Nanobody variants against a pyridoxamine 5'-phosphate oxidase family protein

The target was a pyridoxamine 5'-phosphate oxidase family protein from Actinomycetota: MLDPQIRDLAQAKNFAALTVIPASGHPMTHVMWVDADDEHILINTDIDRAKAKAMDADPRVTVAIWDAENPYRYAEVRGRVVSSVAGQEAADHINKLAGKYVGGPYTFGPTDSRVLYRIEPIRQRMM

The starting nanobody, numbered sequentially along its chain, was: QVQLVETGGGLVQPGGSLRLSCTASGFTDDDARENWVRQAPGKGLEWLSGISVDTGRTYYADSVKGRFTISRDNAKNTLYLQMNSLQPDDTAVYFCARDDELSPNGIMDYWGQGTQVTVSS

Predicted complex (target, then binder):
Amino acid sequence: MLDPQIRDLAQAKNFAALTVIPASGHPMTHVMWVDADDEHILINTDIDRAKAKAMDADPRVTVAIWDAENPYRYAEVRGRVVSSVAGQEAADHINKLAGKYVGGPYTFGPTDSRVLYRIEPIRQRMM
Amino acid sequence: QVQLVETGGGLVQPGGSLRLSCTASGFTDDDARENWVRQAPGKGLEWLSGISVDTGRTYYADSVKGRFTISRDNAKNTLYLQMNSLQPDDTAVYFCARDDELSPNGIMDYWGQGTQVTVSS
Repeated sequence: MLDPQIRDLAQAKNFAALTVIPASGHPMTHVMWVDADDEHILINTDIDRAKAKAMDADPRVTVAIWDAENPYRYAEVRGRVVSSVAGQEAADHINKLAGKYVGGPYTFGPTDSRVLYRIEPIRQRMM
Repeated sequence: QVQLVETGGGLVQPGGSLRLSCTASGFTDDDARENWVRQAPGKGLEWLSGISVDTGRTYYADSVKGRFTISRDNAKNTLYLQMNSLQPDDTAVYFCARDDELSPNGIMDYWGQGTQVTVSS
């Protein structure tokens, strides 16, 4: 179960640092839009991105989420990708995220190449 | 210093064709997407098409599928947009734009200055 305080942090308008393990074995960290439901951290990216390829090959991820109003308030979630979905569900989700972060529909690229990753928390910490 | 420079805009009659070019310089990463975006008079930005520099995979907005073709010459670092069956509502400033995988969720970091396309009798 995702900690409700961490779920709330991810659902608010905050950025996350997503760390994945590419084939080289050297961790890669990118700043991402983030979301959550009651059980999972949600990450939406494009199927062509290196982070998508890394998550498809190795499900180990770490997500750090900080409060935009107080950066000393932050969470670390060590997690595991447990599902990835494409198609309309992923397209609907990136449009939901665009509403949160930029106030309108997603207009920065195609929505039909988006993938929604669900991340199960293994360890979770809140400061 | 990174740059994107568009060329090939101009005046064309309805039903005509035009090819836009965008030369990229100073970029060192291959995992980017290069894109065409337009802005019609008094309108917001409209993403049209993209190509992955690394894989060559192409993407199109529904509004231009079947009429526009994106391509890239990797040896020349040049992005192209072939536009066919142009109509007056295709009149706009056309930009090439490049995102970086470091940009959150595809926000485009680099933009050319744009080239005008006018479709008119």

All structures and effects on binding were predicted rather than measured, and are best read as plausible estimates.

Trial 1. L102S, in the nanobody's CDR3, left predicted affinity about where it was, and the starting design remained the current lead. The leucine had rested against target H30, whereas the serine found no lasting partner. Binder E101 gave up some contacts with target A50 and K51 but gained a hydrogen bond to target T45, while binder D31 engaged A50. These exchanges may have roughly cancelled.

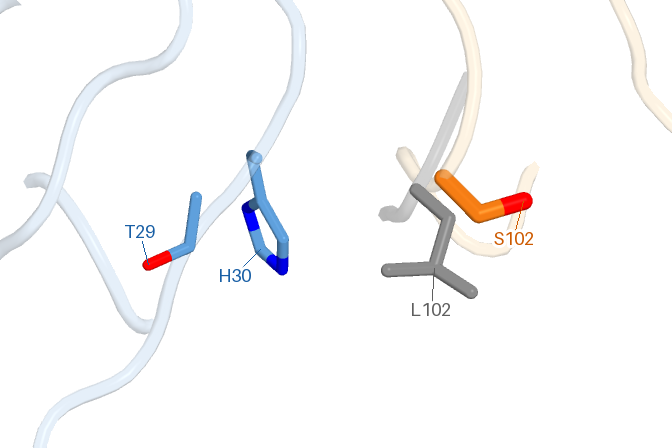
L102S beside target T29 and H30, with the old side chain in gray, the new one in orange and target residues in blue. Each close-up shows one of several predicted models, with close polar atoms joined by dashes; some don't hold up in repeat predictions, and the text doesn't count them.

Trial 2. M108L, further along CDR3, gave a predicted gain and became the current lead. The methionine had only grazed target F108, a loop residue, while the leucine settled against it. Leucine is branched and less flexible than methionine, so it probably offered the aromatic ring a better-defined hydrophobic surface.

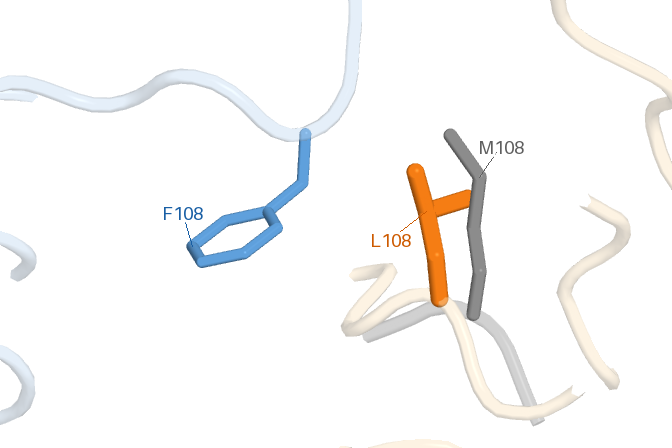
The binder swap M108L with target F108.

Trial 3. With Y59D in CDR2, computed binding went down, and the swap was dropped. The tyrosine had hydrogen-bonded to target D48 and lain against target P110. Aspartate still touched the proline, but lost the hydrogen bond and put a negative charge near target D112, a likely source of repulsion. Binder R33 also lost its salt bridge to target D46, although binder D54 gained one to target K53.

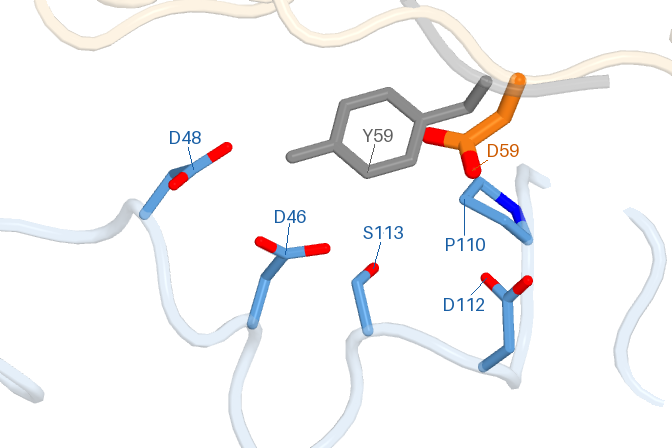
Y59D among target D46, D48, P110, D112 and S113.

Trial 4. Predicted affinity fell with D100Y in CDR3, so the aspartate stayed. It had made only glancing contact with target R49, and the tyrosine made no consistent contact at all. The contacts do little to explain the loss, though a negative charge near that arginine may have helped at a distance.

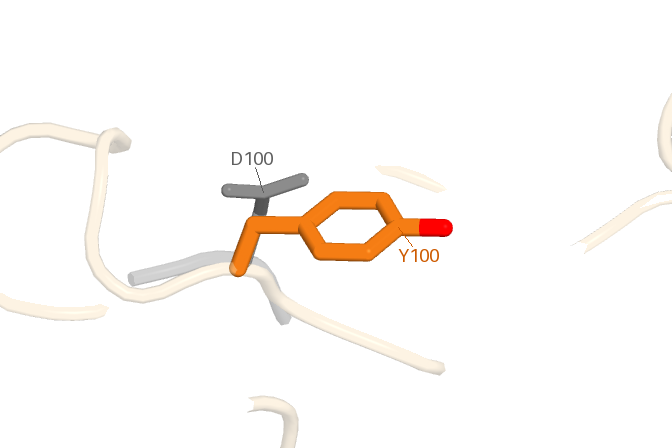
D100Y, with no target residue near enough to be drawn.

Trial 5. Y59F made no appreciable difference to computed binding, and the current lead kept its tyrosine. Removing the hydroxyl removed the hydrogen bond to target D48, but the ring stayed against target P110 and also met target S113. Set beside Y59D, this suggested that the aromatic ring mattered more than the hydrogen bond.

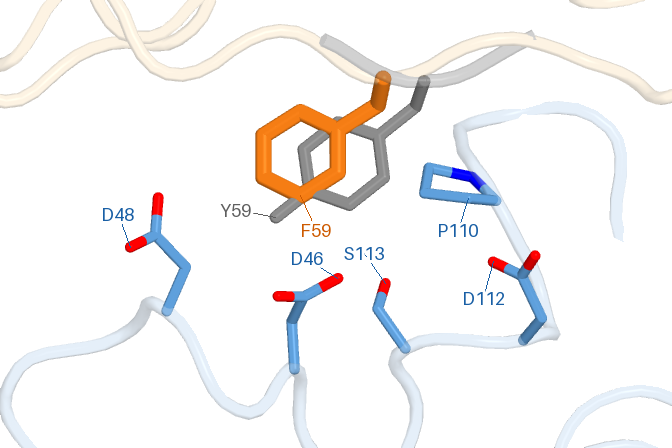
Y59F with target D46, D48, P110, D112 and S113.

Trial 6. R33N, in CDR1, brought a large predicted loss and was not kept. The arginine had formed salt bridges with target D46 and D48, whereas the short, neutral asparagine only brushed target D46 and R49. Binder W47 also came away from target F108, and binder E101 lost its salt bridge to target K53. New contacts from binder D31 and D54 apparently could not make up for removing a positive charge from beside the two aspartates.

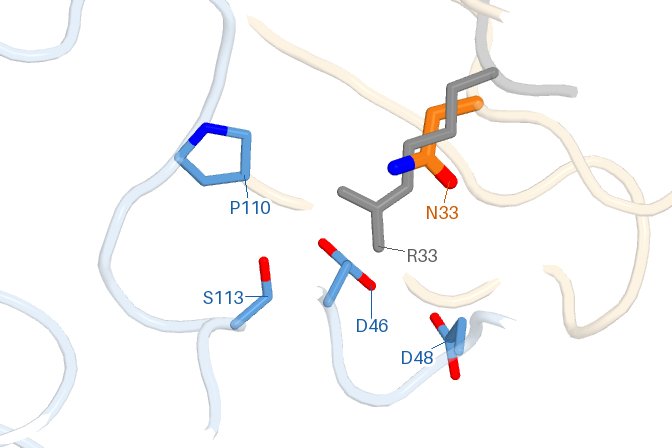
R33N near target D46, D48, P110 and S113.

Trial 7. Predicted affinity decreased with R33L, and the arginine was retained. Leucine likewise gave up the salt bridges to target D46 and D48, with much the same changes elsewhere, but it found a nonpolar contact with target P110. That may be why it cost less than asparagine. Both results pointed to a need for a long, positively charged side chain here.

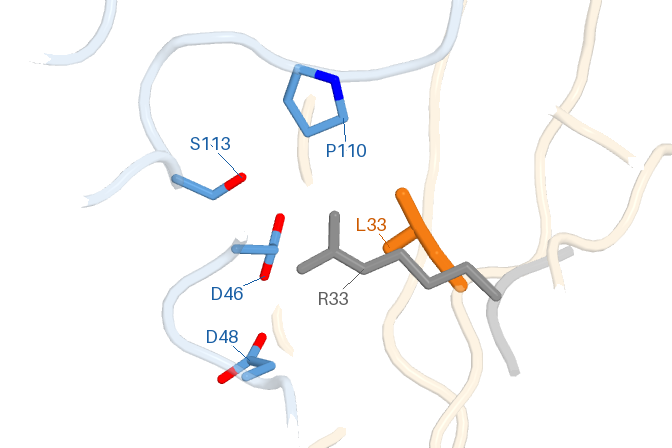
R33L alongside target D46, D48, P110 and S113.

Trial 8. The CDR3 swap N105H sent computed binding down and was set aside. The asparagine had hydrogen-bonded to the backbone of target W33 and N44 while lying against the tryptophan. Histidine kept the W33 packing and a bond from its own backbone to target Y106, and added contact with target M32 and a hydrogen bond to target R114. It lost the bonds to the W33 and N44 backbone, however, which probably depended on the reach and geometry of the small amide.

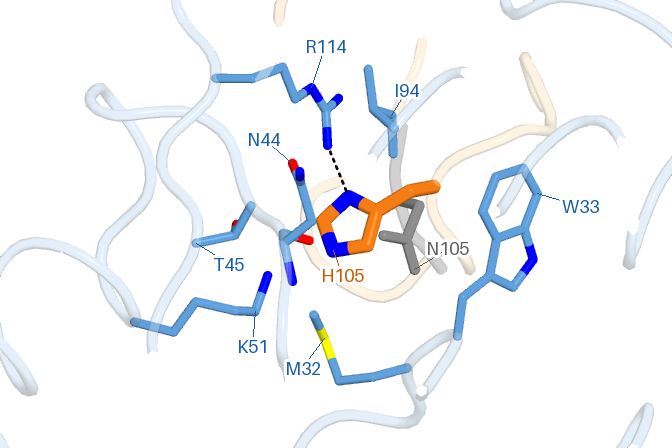
N105H surrounded by target M32, W33, N44, T45, K51, I94 and R114.

Trial 9. N105V produced a predicted loss, leaving the current lead unchanged. Of the asparagine's interactions, only the packing against target W33 survived. Valine is similar in size but has no side-chain donor or acceptor, so filling the space was apparently not enough.

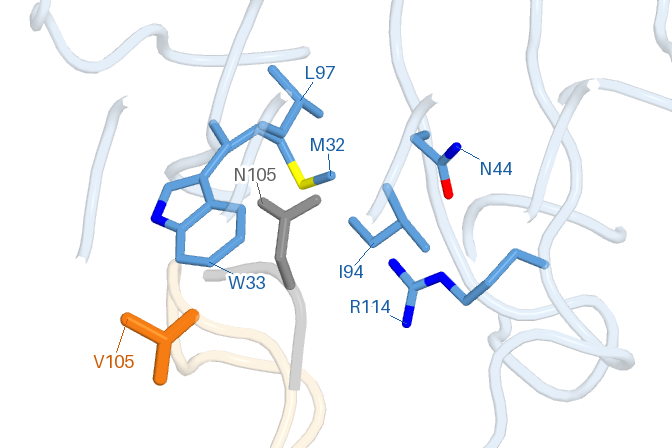
N105V with target M32, W33, N44, I94, L97 and R114.

Trial 10. Predicted affinity rose with P104M in CDR3, which joined M108L in the current lead. Proline had touched target F15 and V31, both on strands, and the longer methionine kept those contacts while reaching target W33. Fuller coverage of this hydrophobic patch was a likely cause. There were also new contacts elsewhere: binder D31 bonded to the backbone of target A50, binder R33 met target P110, and the backbone of binder D100 bonded to target R49.

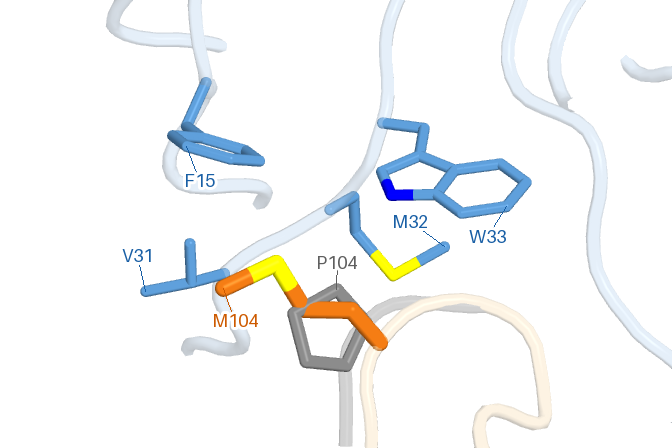
P104M beside target F15, V31, M32 and W33.

Trial 11. Computed binding went down with D100K, and the swap was discarded. The hydrogen bond to target R49 persisted, since it came from the binder's backbone, but binder D31 lost its bond to the backbone of target A50. A lysine near R49 may have been electrostatically unfavorable. Both this swap and D100Y removed a negative charge, which could be their common fault.

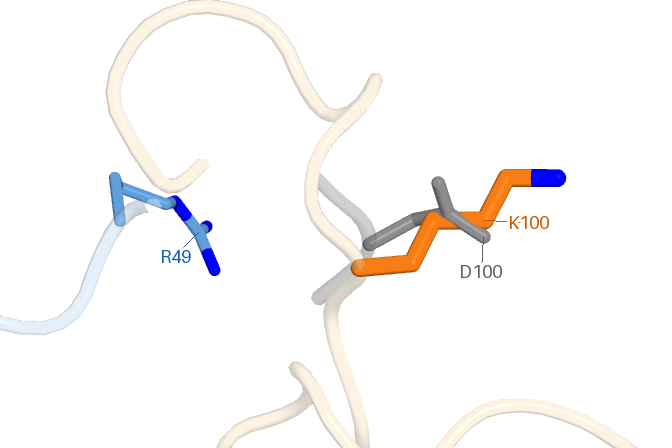
D100K next to target R49.

Trial 12. M104Q led to a decrease in predicted affinity, so methionine stayed. Glutamine still lay against target F15 and V31 but no longer against target W33. The two side chains are of similar length, which suggested that methionine's nonpolar end, and its contact with the tryptophan, were what suited this patch.

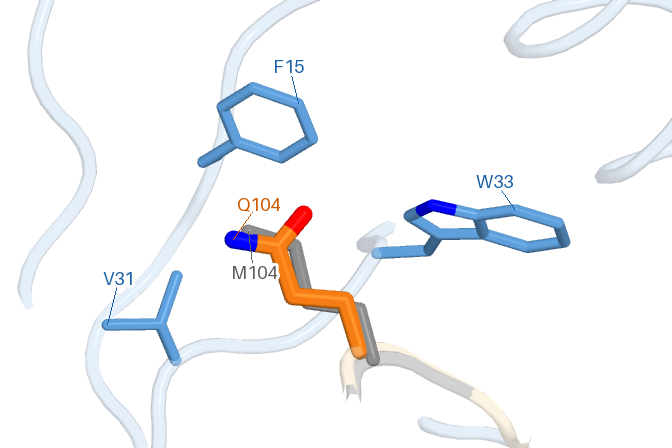
M104Q with target F15, V31 and W33.

Trial 13. With N105F, predicted affinity fell sharply, and the current lead stood. The ring touched target M32 and W33, but the hydrogen bonds to target W33, N44 and Y106 were gone. Binder I107 also lost contact with target W33, binder R33 left target P110, and the backbone of binder E101 lost its bond to target K51. A bulky group unable to replace the amide's bonds seems to have unsettled the surrounding interface too.

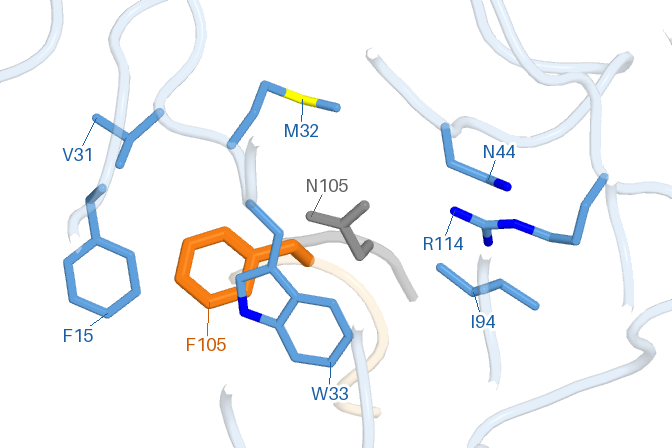
N105F among target F15, V31, M32, W33, N44, I94 and R114.

Trial 14. Y59F, now on a design carrying P104M, left computed binding essentially level and was not adopted. The ring kept its contacts with target P110 and S113 and lost the hydrogen bond to target D48. Binder S52 picked up a bond to that aspartate, perhaps compensating, while binder R33 slipped off P110. The hydroxyl again looked dispensable.

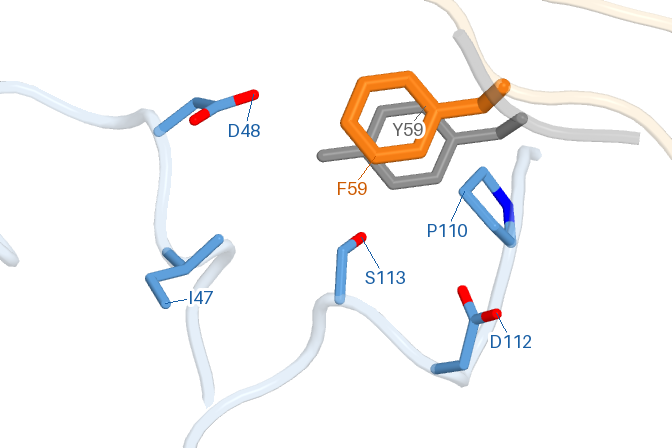
Y59F near target I47, D48, P110, D112 and S113.

Trial 15. E101A, in CDR3, gave a large predicted gain and was carried into the current lead. The glutamate had looked well engaged, with packing against target H30, R49 and A50, hydrogen bonds to target A50 and K51, and a salt bridge to K51. Alanine made only a hydrogen bond from its backbone to H30. Elsewhere, binder D31 gained a salt bridge to target R49 and contact with A50, and binder S52 settled against target D48. The contacts alone do not explain so large a gain. Possibly the glutamate cost more to desolvate than it repaid, or its removal let D31 approach R49.

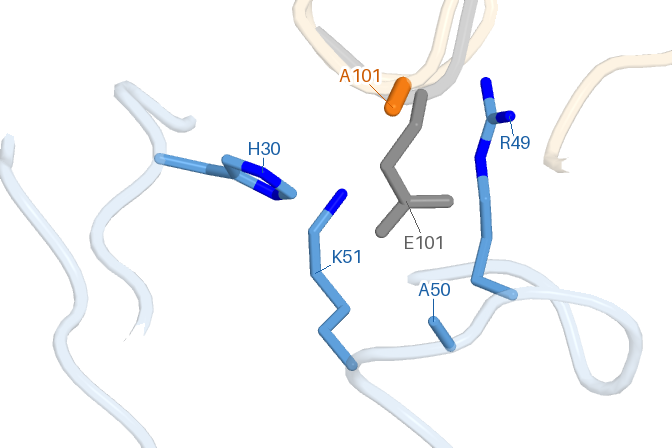
E101A with target H30, R49, A50 and K51.

Trial 16. Predicted affinity decreased with L102G, and the leucine was kept. Glycine scarcely reached target H30, against which the leucine had rested, and binder D31 lost its salbridge to target R49. Serine had given up the H30 contact without a predicted penalty, so lost packing was probably not the whole cause. Glycine may have made CDR3 too flexible, or the leucine may have mattered more after the intervening swaps.

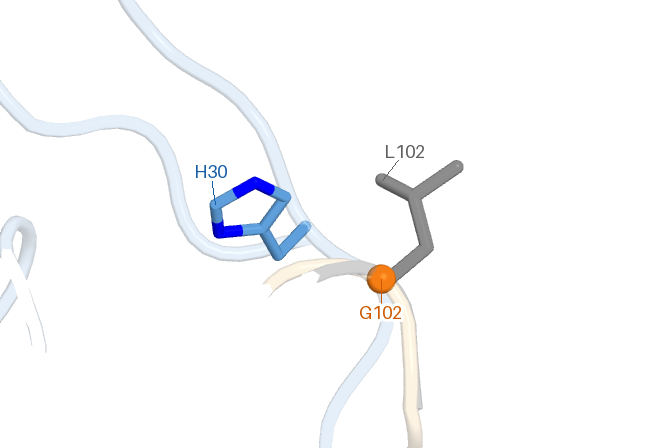
L102G beside target H30.

The best design overall combined E101A+P104M+M108L, and its predicted affinity was far above that of the start: QVQLVETGGGLVQPGGSLRLSCTASGFTDDDARENWVRQAPGKGLEWLSGISVDTGRTYYADSVKGRFTISRDNAKNTLYLQMNSLQPDDTAVYFCARDDALSMNGILDYWGQGTQVTVSS

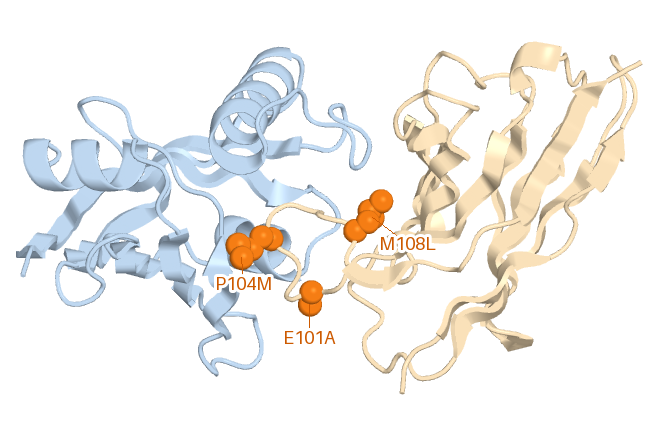
The final complex, with the target in pale blue, the binder in pale orange and the side chains of E101A+P104M+M108L as orange spheres.

Against this target, the predictions favor a binder that matches the charges of the loop bearing target D46, D48 and R49 while covering the nearby hydrophobic surfaces. Binder position 33 did best as arginine, facing the aspartates, and position 100 as aspartate, near R49. In the final model, binder R57 also paired with target D48, binder D31 and D99 with target R49, and binder D54 with target K53, though no swap tested those positions.

For packing, the predictions favor methionine at binder position 104, spanning target F15, V31 and W33, and leucine at 108 against target F108, which the untested binder W47 and I107 also touched. Binder position 59 suited an aromatic ring, either tyrosine or phenylalanine, against target P110. Asparagine at binder position 105, bonded to the target's backbone, outperformed every replacement tried, and a small, neutral alanine at 101 was much preferred to glutamate despite making fewer contacts.

On the binder, the predictions argue against neutral residues at 33, an acid at 59, tyrosine or lysine at 100, glycine at 102, a polar amide at 104, and replacing the asparagine at 105, especially with a bulky nonpolar ring.